The target is a LexA family transcriptional regulator from Paracoccaceae.

Target sequence: MKIDIKSALEKRNMSQQQLADAIDVGKGYLSEIVNGKKKPSFDVLVRILEALDADISEIATTRPPIAVPGYAGAGDEVSLVDDYTKGNGMYKIQCPPQISPKGIVAVEIRGDSMEPAYSSGDIVLFSRDTHDGVPTEAIGRKVIAETSDGMIWLKYMKEGTEAGTFSLLSLNPTGRNLHNVHLKWAAPVRFHIPKDLVNKQ

Starting nanobody, numbered sequentially like the target: QVQLVESGGGLVQAGGSLRLSCAASGSTSGIYRMGWYRQAPGKQRDFLAVIISEGGSNYADSVKGRFTISRDNAKNTAYLQMNSLKVEDTAVYYCAANDRSDPFFDYWGQGTQVTVSS

Folding the sequences together gives this model.
Amino acid sequence: MKIDIKSALEKRNMSQQQLADAIDVGKGYLSEIVNGKKKPSFDVLVRILEALDADISEIATTRPPIAVPGYAGAGDEVSLVDDYTKGNGMYKIQCPPQISPKGIVAVEIRGDSMEPAYSSGDIVLFSRDTHDGVPTEAIGRKVIAETSDGMIWLKYMKEGTEAGTFSLLSLNPTGRNLHNVHLKWAAPVRFHIPKDLVNKQ
Amino acid sequence: QVQLVESGGGLVQAGGSLRLSCAASGSTSGIYRMGWYRQAPGKQRDFLAVIISEGGSNYADSVKGRFTISRDNAKNTAYLQMNSLKVEDTAVYYCAANDRSDPFFDYWGQGTQVTVSS
């Protein structure tokens, strides 16, 4: 979390010198806090908030947005489509407060082939902070997974009947299943955002 | 940085064939996945085919049996052989690539027009 004191000062037509005087600190020290070069002690932060008559929520920096670099369409196939600038995706969304934005990937649901689980325009989030491979926690969950042929899927995953294999089951009951496939990696779906709650940035 | 250039597009009669090429240049040593997408006017970009450096490949259901992806790792070039072309295959065709560290296609070509006439 980053602290943005500069905007709070501008809103109040208050200088850094005036704030420094009000909280009894040196202007140089306050300048370093305002510019993000130092973090205030808890005591100094409380005095800043009191002098500004502000809630911590007013000066907390917004969380970084997350990119939506892909979509899931017909057959639960995931197309990871990015623009020419790595990390921008098709667009960016506000990260839900429950989810750390670090290492999170978002996928847009397109069409109705994943009903009733997901509707068109919904977003699902998964983590790329895990290493290659298939974590045991992904078994029995909805996952994004890459099969050994380079396809990426959004499926319900279970262990296969053969050693070292997995089965990827369609989220739609009438959809296509993949049985006893080898996976390069799998990541559990961590969060689902209905389309009416998606905040594009 | 990697640059991708598509070639081989053009006008072809229905039932005909075309072969598209995608040449990668620049810092190409880490290229892992290469793929083909297309976008028809007024439609979203559709996945067609993907191939990885180890040779594994796959296809969208809509083009299985008609399109074949291949690559020459020494030339950092991917190919899309398109047979039995239909009018609905008319689109701008895009090549894409990524490196091994990222499942996203990081690099995209400018696209090549394919027009299938009846």
């Amino acid at each position: 979390m980053k602290i943005d004191i500069k905007s709070a000062l501008e809103k109040r037509n208050m200088s850094q010198q005036q704030l420094a005087d009000a909280i009894d600190v040196g202007k140089g020290y306050l300048s370093e806090i305002v510019n993000g070069k130092k973090k205030p002690s808890f005591d100094v932060l409380v005095r800043i908030l009191e002098a500004l008559d502000a809630d911590i929520s007013e000066i907390a920096t917004t969380r970084p947005p997350i990119a939506v670099p892909g979509y899931a369409g017909a057959g639960d196939e995931v197309s990871l489509v990015d623009d020419y600038t790595k990390g921008n995706g098709m667009y960016k969304i506000q990260c839900p407060p429950q989810i750390s934005p670090k290492g999170i990937v978002a996928v847009e649901i397109r069409g109705d082939s994943m009903e009733p689980a997901y509707s068109s325009g919904d977003i699902v989030l998964f983590s790329r902070d895990t290493h290659d491979g298939v974590p045991t926690e992904a078994i029995g969950r909805k996952v994004i997974a890459e099969t050994s042929d380079g396809m990426i899927w959004l499926k319900y995953m279970k262990e296969g009947t053969e050693a070292g294999t997995f089965s990827l089951l369609s989220l739609n009951p009438t959809g296509r299943n993949l049985h006893n496939v080898h996976l390069k990696w799998a990541a559990p779906v961590r969060f689902h955002i209905p389309k009416d709650l998606v905040n594009k940035q | 940085q990697v640059q991708l250039v598509e070639s081989g597009g053009g006008l072809v009669q229905a039932g005909g064939s075309l072969r598209l090429s995608c040449a990668a240049s620049g810092s190409t040593s880490g290229i892992y996945r290469m793929g083909w997408y297309r976008q028809a006017p007024g439609k979203q970009r559709d996945f067609l085919a993907v191939i990885i450096s180890e040779g594994g490949s796959n296809y969208a259901d809509s083009v299985k049996g008609r399109f074949t992806i291949s690559r020459d790792n020494a030339k950092n070039t991917a190919y899309l052989q398109m047979n039995s072309l239909k009018v609905e295959d008319t689109a701008v065709y895009y090549c894409a690539a990524n490196d091994r560290s990222d499942p996203f296609f990081d690099y995209w070509g400018q696209g090549t027009q394919v027009t299938v006439s009846s």

Every structure and every effect on binding here comes from computation rather than measurement.

A note on D102W, in the binder's CDR3: it improves predicted affinity. The aspartate only grazes target R128, whereas tryptophan rests against target P69 and V105. Covering this nonpolar patch probably outweighs the loss of a hydrogen bond between binder Y32 and target K184. This variant becomes the reference.

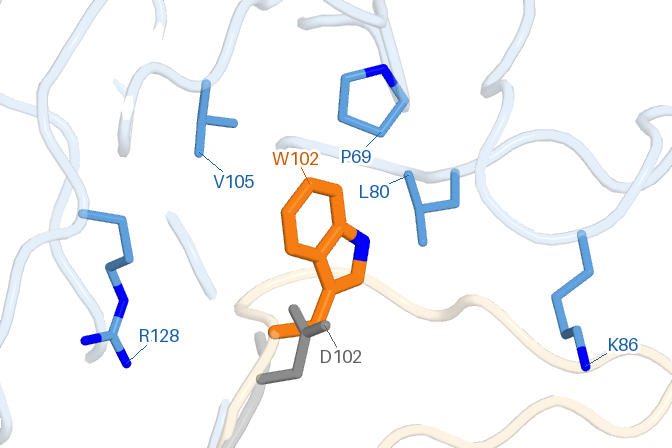
D102W near target P69, V105 and R128, with the old side chain gray, the new one orange and target residues blue. Only one of the repeated predictions is pictured each time, with dashes for its possible hydrogen bonds; a bond that most other predictions lack is treated as absent in the text.

Variant N58G, in CDR2, is predicted to enhance affinity. Asparagine hydrogen-bonds to target D149 and leans on D149 and M151, while glycine hardly reaches either. The lost contacts do not explain the gain, though removing the side chain may let the binder settle more comfortably. G58 joins the reference.

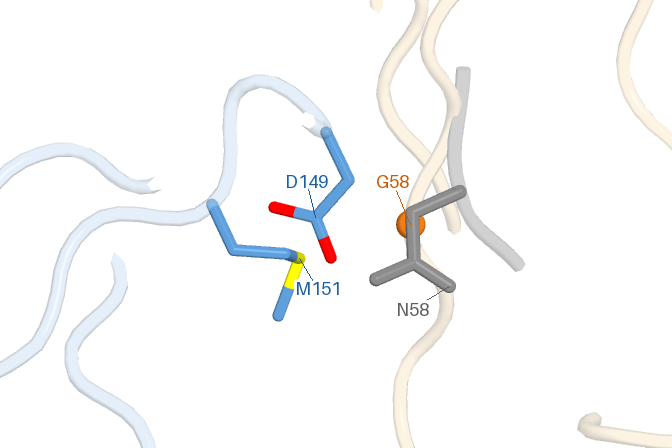
N58G beside target D149 and M151.

Here is what G58L does: it sharply lowers predicted affinity. No reliable pose emerges, so there are no new contacts to read. With glycine ahead of both asparagine and leucine, space near target D149 and M151 seems limited. The reference keeps G58.

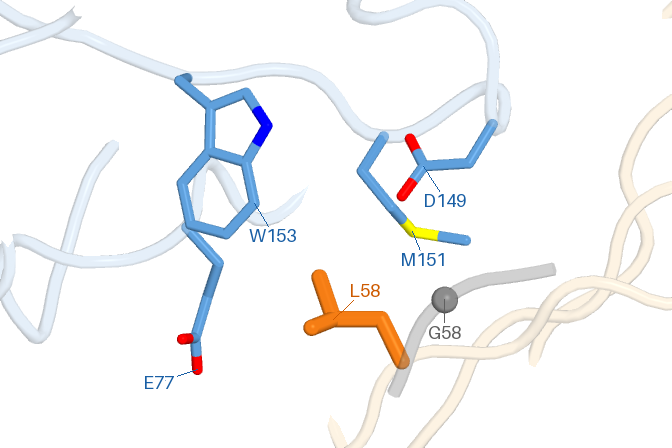
G58L with target E77, D149, M151 and W153.

Here is the call for F105W with D106Y, both in CDR3: predicted binding is about flat. Binder position 105 stays marginal to the interface, and tyrosine gives up the aspartate's salt bridge to target K86. Both new rings merely brush target D82, suggesting that the extra bulk finds little to cover. Neither mutation is kept.

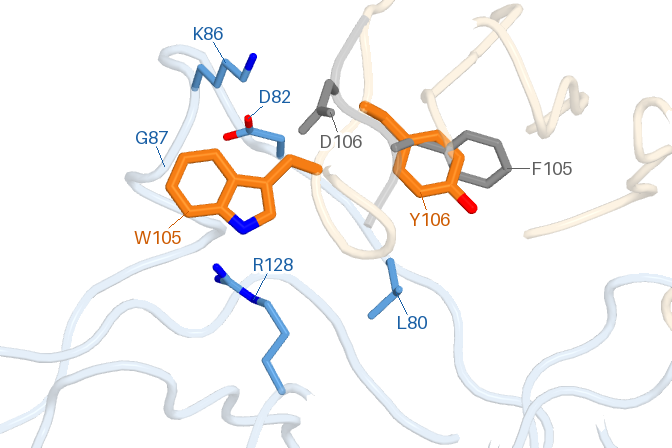
F105W and D106Y near target L80, D82 and K86, with the old binder laid onto the new pose.

A note on Y32M in CDR1 with S101Y in CDR3: the pair weakens predicted affinity. Binder Y32 hydrogen-bonds to target E146 and lies against E146 and K184, while methionine makes no lasting contact. The new Y101 reaches target D132, K184 and W185, beyond the serine's faint touch on H131. Losing Y32 may outweigh that gain, but the effects cannot be separated. The reference stands.

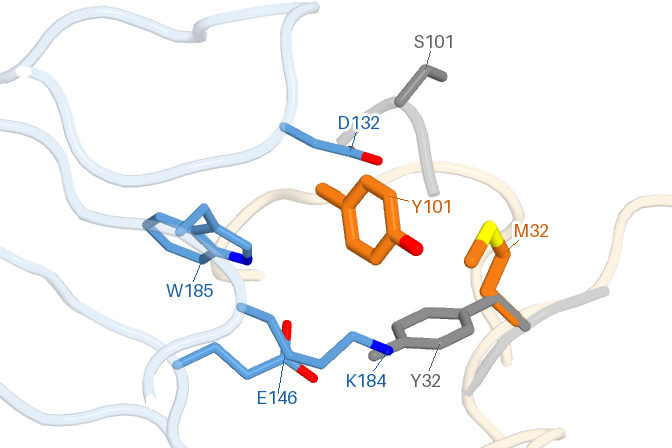
Y32M and S101Y with target D132, E146, K184 and W185, the old binder laid onto the new pose.

Variant S57K with Y59M, both in CDR2, is predicted to roughly preserve affinity. The backbone hydrogen bond from binder position 57 to target D149 disappears, and lysine forms no salt bridge in its place. Methionine, like tyrosine, only skims target M151. Both side chains appear peripheral, and neither is adopted.

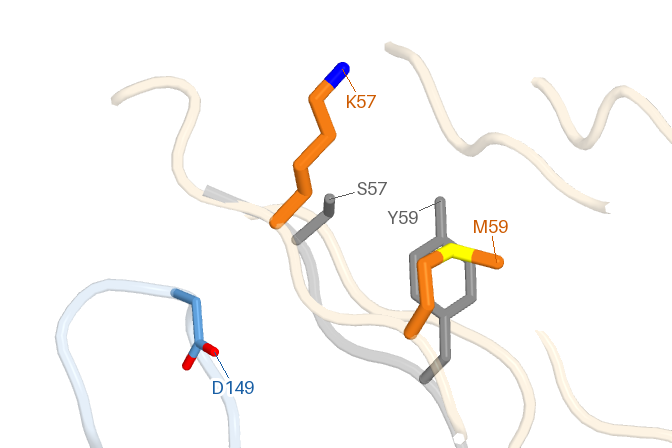
S57K and Y59M near target D149.

Here is what Y32G with G56S does: it leaves predicted affinity about the same. Glycine gives up the tyrosine's hold on target E146 and K184. Meanwhile, serine in CDR2 moves into closer contact with target D149, and binder framework residue Y37 gains a hydrogen bond to target S79. These gains may offset the loss. The reference is unchanged.

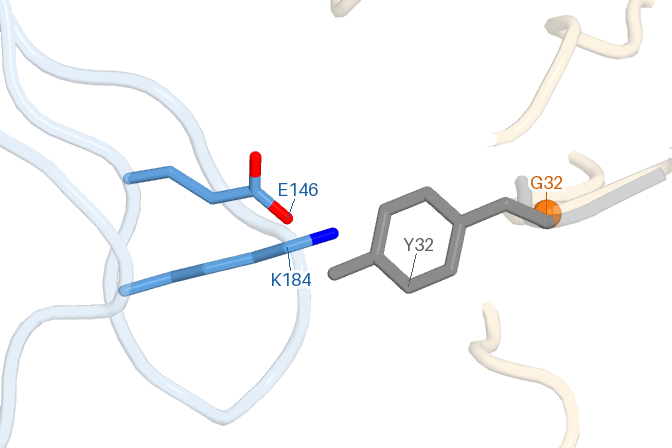
Y32G beside target E146 and K184.

Here is the call for Y59W: predicted binding is essentially flat. The larger ring makes no more of target M151 than tyrosine does, again suggesting that this position lies at the margin. The reference keeps Y59.

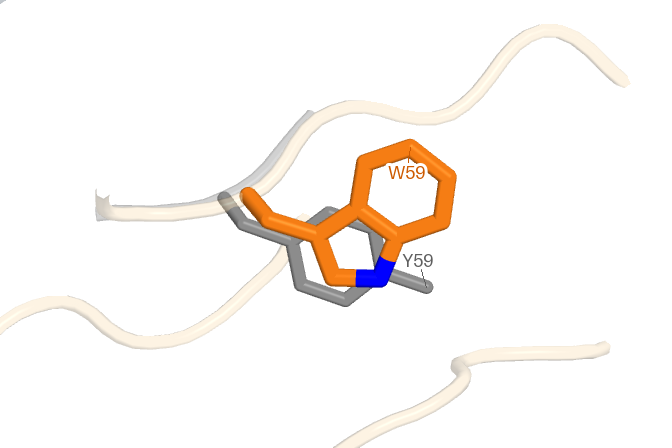
Y59W, with no target residue close enough to be drawn.

A note on Y32T: it weakens predicted affinity. Threonine has a hydroxyl too, but is probably too short to reach target E146, and the ring's contacts with E146 and K184 vanish. This single mutation shows that Y32 contributes, so the earlier Y32G pair plausibly benefits from compensation. Y32 stays.

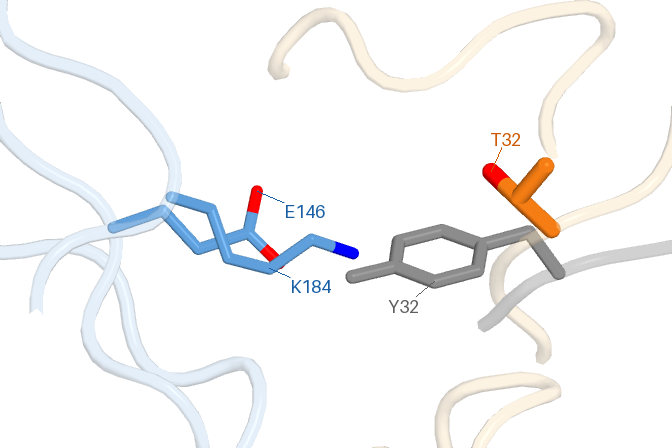
Y32T beside target E146 and K184.

Variant S57D is predicted to leave affinity much as it is. The backbone hydrogen bond to target D149 goes, and aspartate barely approaches that residue. Since either charge is tolerated here, the side chain probably matters little. The reference retains S57.

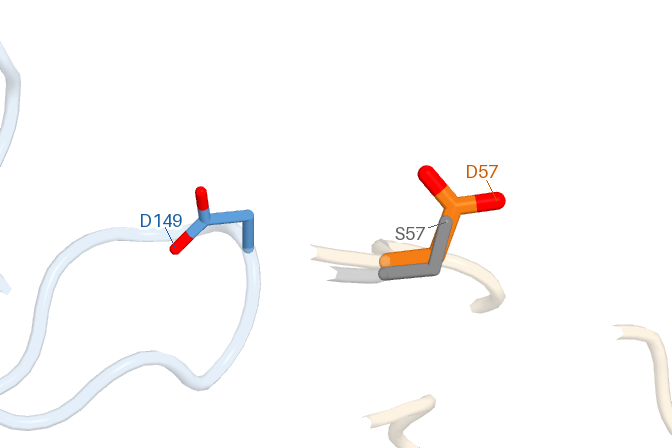
S57D near target D149.

Here is what G56N with F104L does: it raises predicted affinity. Asparagine, like glycine, only brushes target S148 and D149. In CDR3, phenylalanine contacts target P69, L80 and V105, whereas leucine keeps L80 and reaches F126 and I152. Binder R33 also settles against target I152, while losing a salt bridge to E146. The branched leucine may fit this hydrophobic surface better, although neither mutation is tested alone. Both enter the reference.

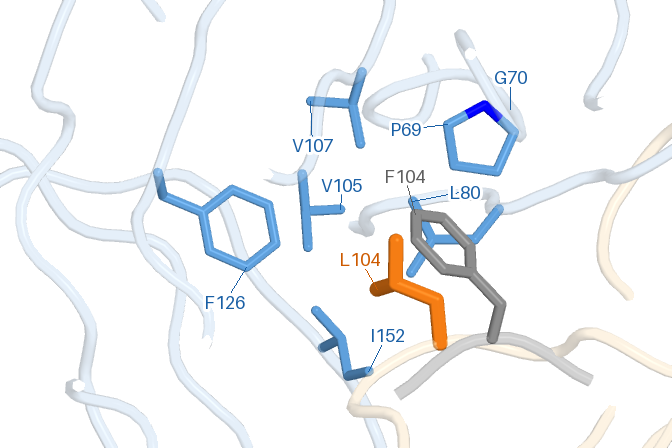
F104L among target P69, L80, V105, F126 and I152.

Here is the call for I52V, in CDR2: predicted binding is about level. Isoleucine loosely borders the target's S148 to G150 loop, along with E146 and K184, and the shorter valine borders just the loop. There seems to be little close packing to lose. I52 is retained.

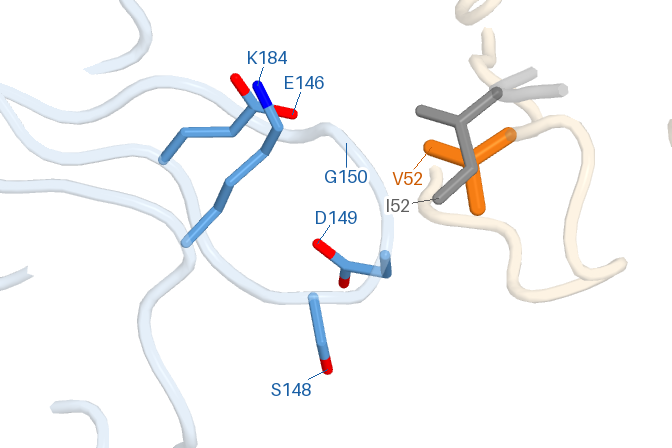
I52V with target E146, the S148 to G150 loop and K184.

A note on Y32F with D106E: the pair greatly weakens predicted affinity, and no dependable pose is found. Phenylalanine lacks the hydroxyl that can bond to target E146, and glutamate lengthens the side chain that pairs with target K86. Either change could contribute, and both are discarded.

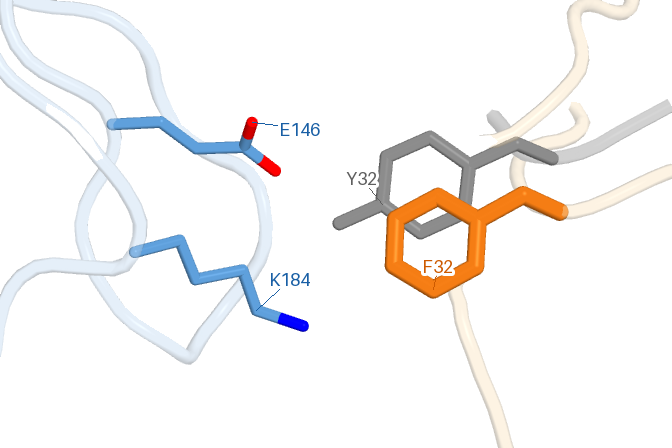
Y32F beside target E146 and K184.

Variant W102Y with D106S is predicted to enhance affinity. Tyrosine keeps the tryptophan's contacts with target V105 and R128. Serine abandons the salt bridge to target K86 and lightly touches Y84. The contacts do not explain the improvement, but they suggest that a smaller ring suffices and that the salt bridge is dispensable. Both mutations pass into the reference.

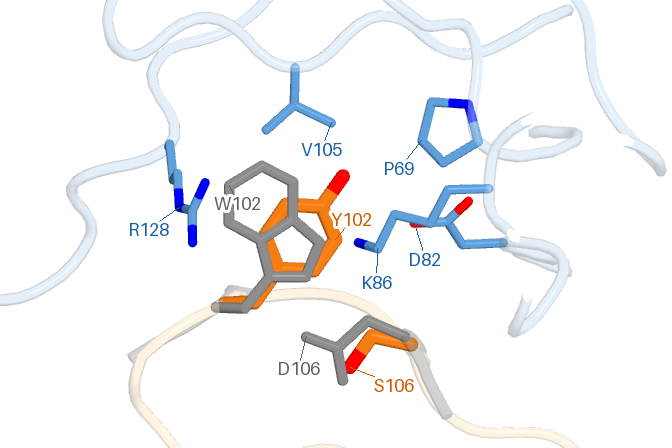
W102Y and D106S with target D82, K86, V105 and R128.

Here is what Y102R with L104F does: it lowers predicted affinity. Arginine leaves target V105 and R128 for a salt bridge with D82. Phenylalanine spreads over target P69, V105 and L80 to D82, but loses I152. Broader contact is not necessarily a better fit, and an exposed salt bridge may poorly replace aromatic packing, though neither mutation can be blamed alone. The reference holds.

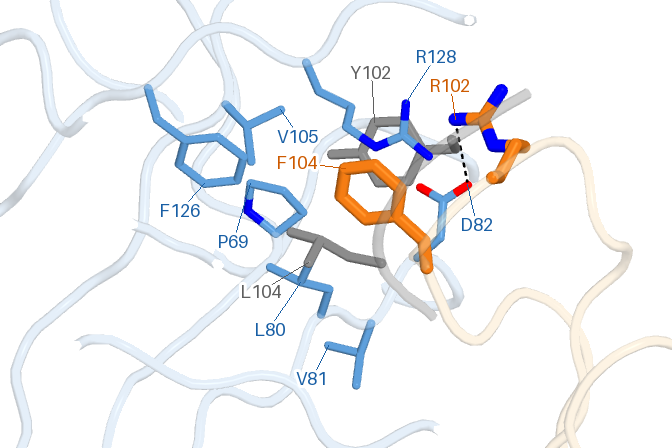
Y102R and L104F among target P69, L80, D82, V105 and R128.

Here is the call for Y102G: predicted binding is down. Glycine makes a backbone hydrogen bond to target E146, but the packing against V105 and R128 is gone. Together with D102W, this suggests that the site rewards an aromatic ring. The reference keeps Y102.

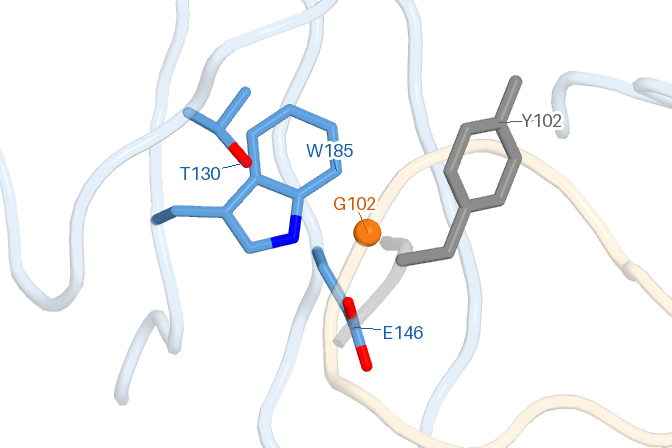
Y102G with target T130, E146 and W185, the old binder laid onto the new pose.

A note on Y32F with S57Y: the pair greatly weakens predicted affinity, leaving no trustworthy pose. The hydroxyl facing target E146 is removed, and a bulky ring replaces a serine that only grazes target D149. Y32F is common to both pairs that fail this way, which casts suspicion on it. Still, it is never tested alone, and the tolerated Y32G pair shows that losing the hydroxyl cannot be the whole explanation. Neither mutation is kept.

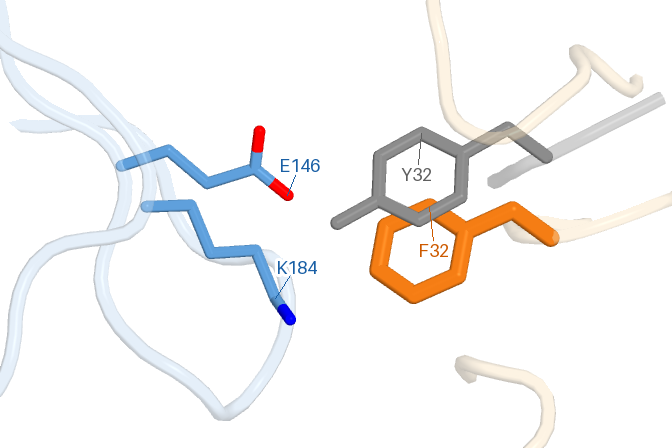
Y32F near target E146 and K184.

The best design overall carries G56N, N58G, D102Y, F104L and D106S. Its modelled interface is confident, and its predicted binding is far better than that of the starting nanobody.

Final sequence: QVQLVESGGGLVQAGGSLRLSCAASGSTSGIYRMGWYRQAPGKQRDFLAVIISEGNSGYADSVKGRFTISRDNAKNTAYLQMNSLKVEDTAVYYCAANDRSYPLFSYWGQGTQVTVSS

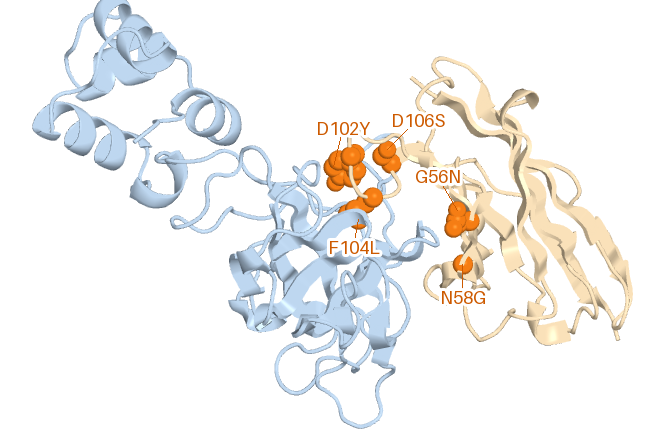
The whole final complex, with the target pale blue, the binder pale orange and side chains that differ from the start as orange spheres.

The predictions favor a binder whose CDR3 covers the target's nonpolar surface. That means an aromatic residue at binder position 102, against target V105 and R128, and probably leucine at 104, against target L80 and I152. Between them, binder P103 contacts target F126, R128 and W185. Outside CDR3, the predictions favor tyrosine at 32 to engage target E146, and glycine at 58 beside target D149 and M151. The binder's framework also takes part, with Y37, R45 and W108 along target S79 to D82, and D46 and D61 forming salt bridges to target R110 and R176, although none of these is varied.

The changes to avoid, by these predictions, are bulk at binder position 58, loss of the ring at 102, and replacement of Y32, even with phenylalanine. Position 106 does not appear to need its charge, and the substitutions that keep a pose at 52, 57, 59 and 105 offer no clear predicted gain.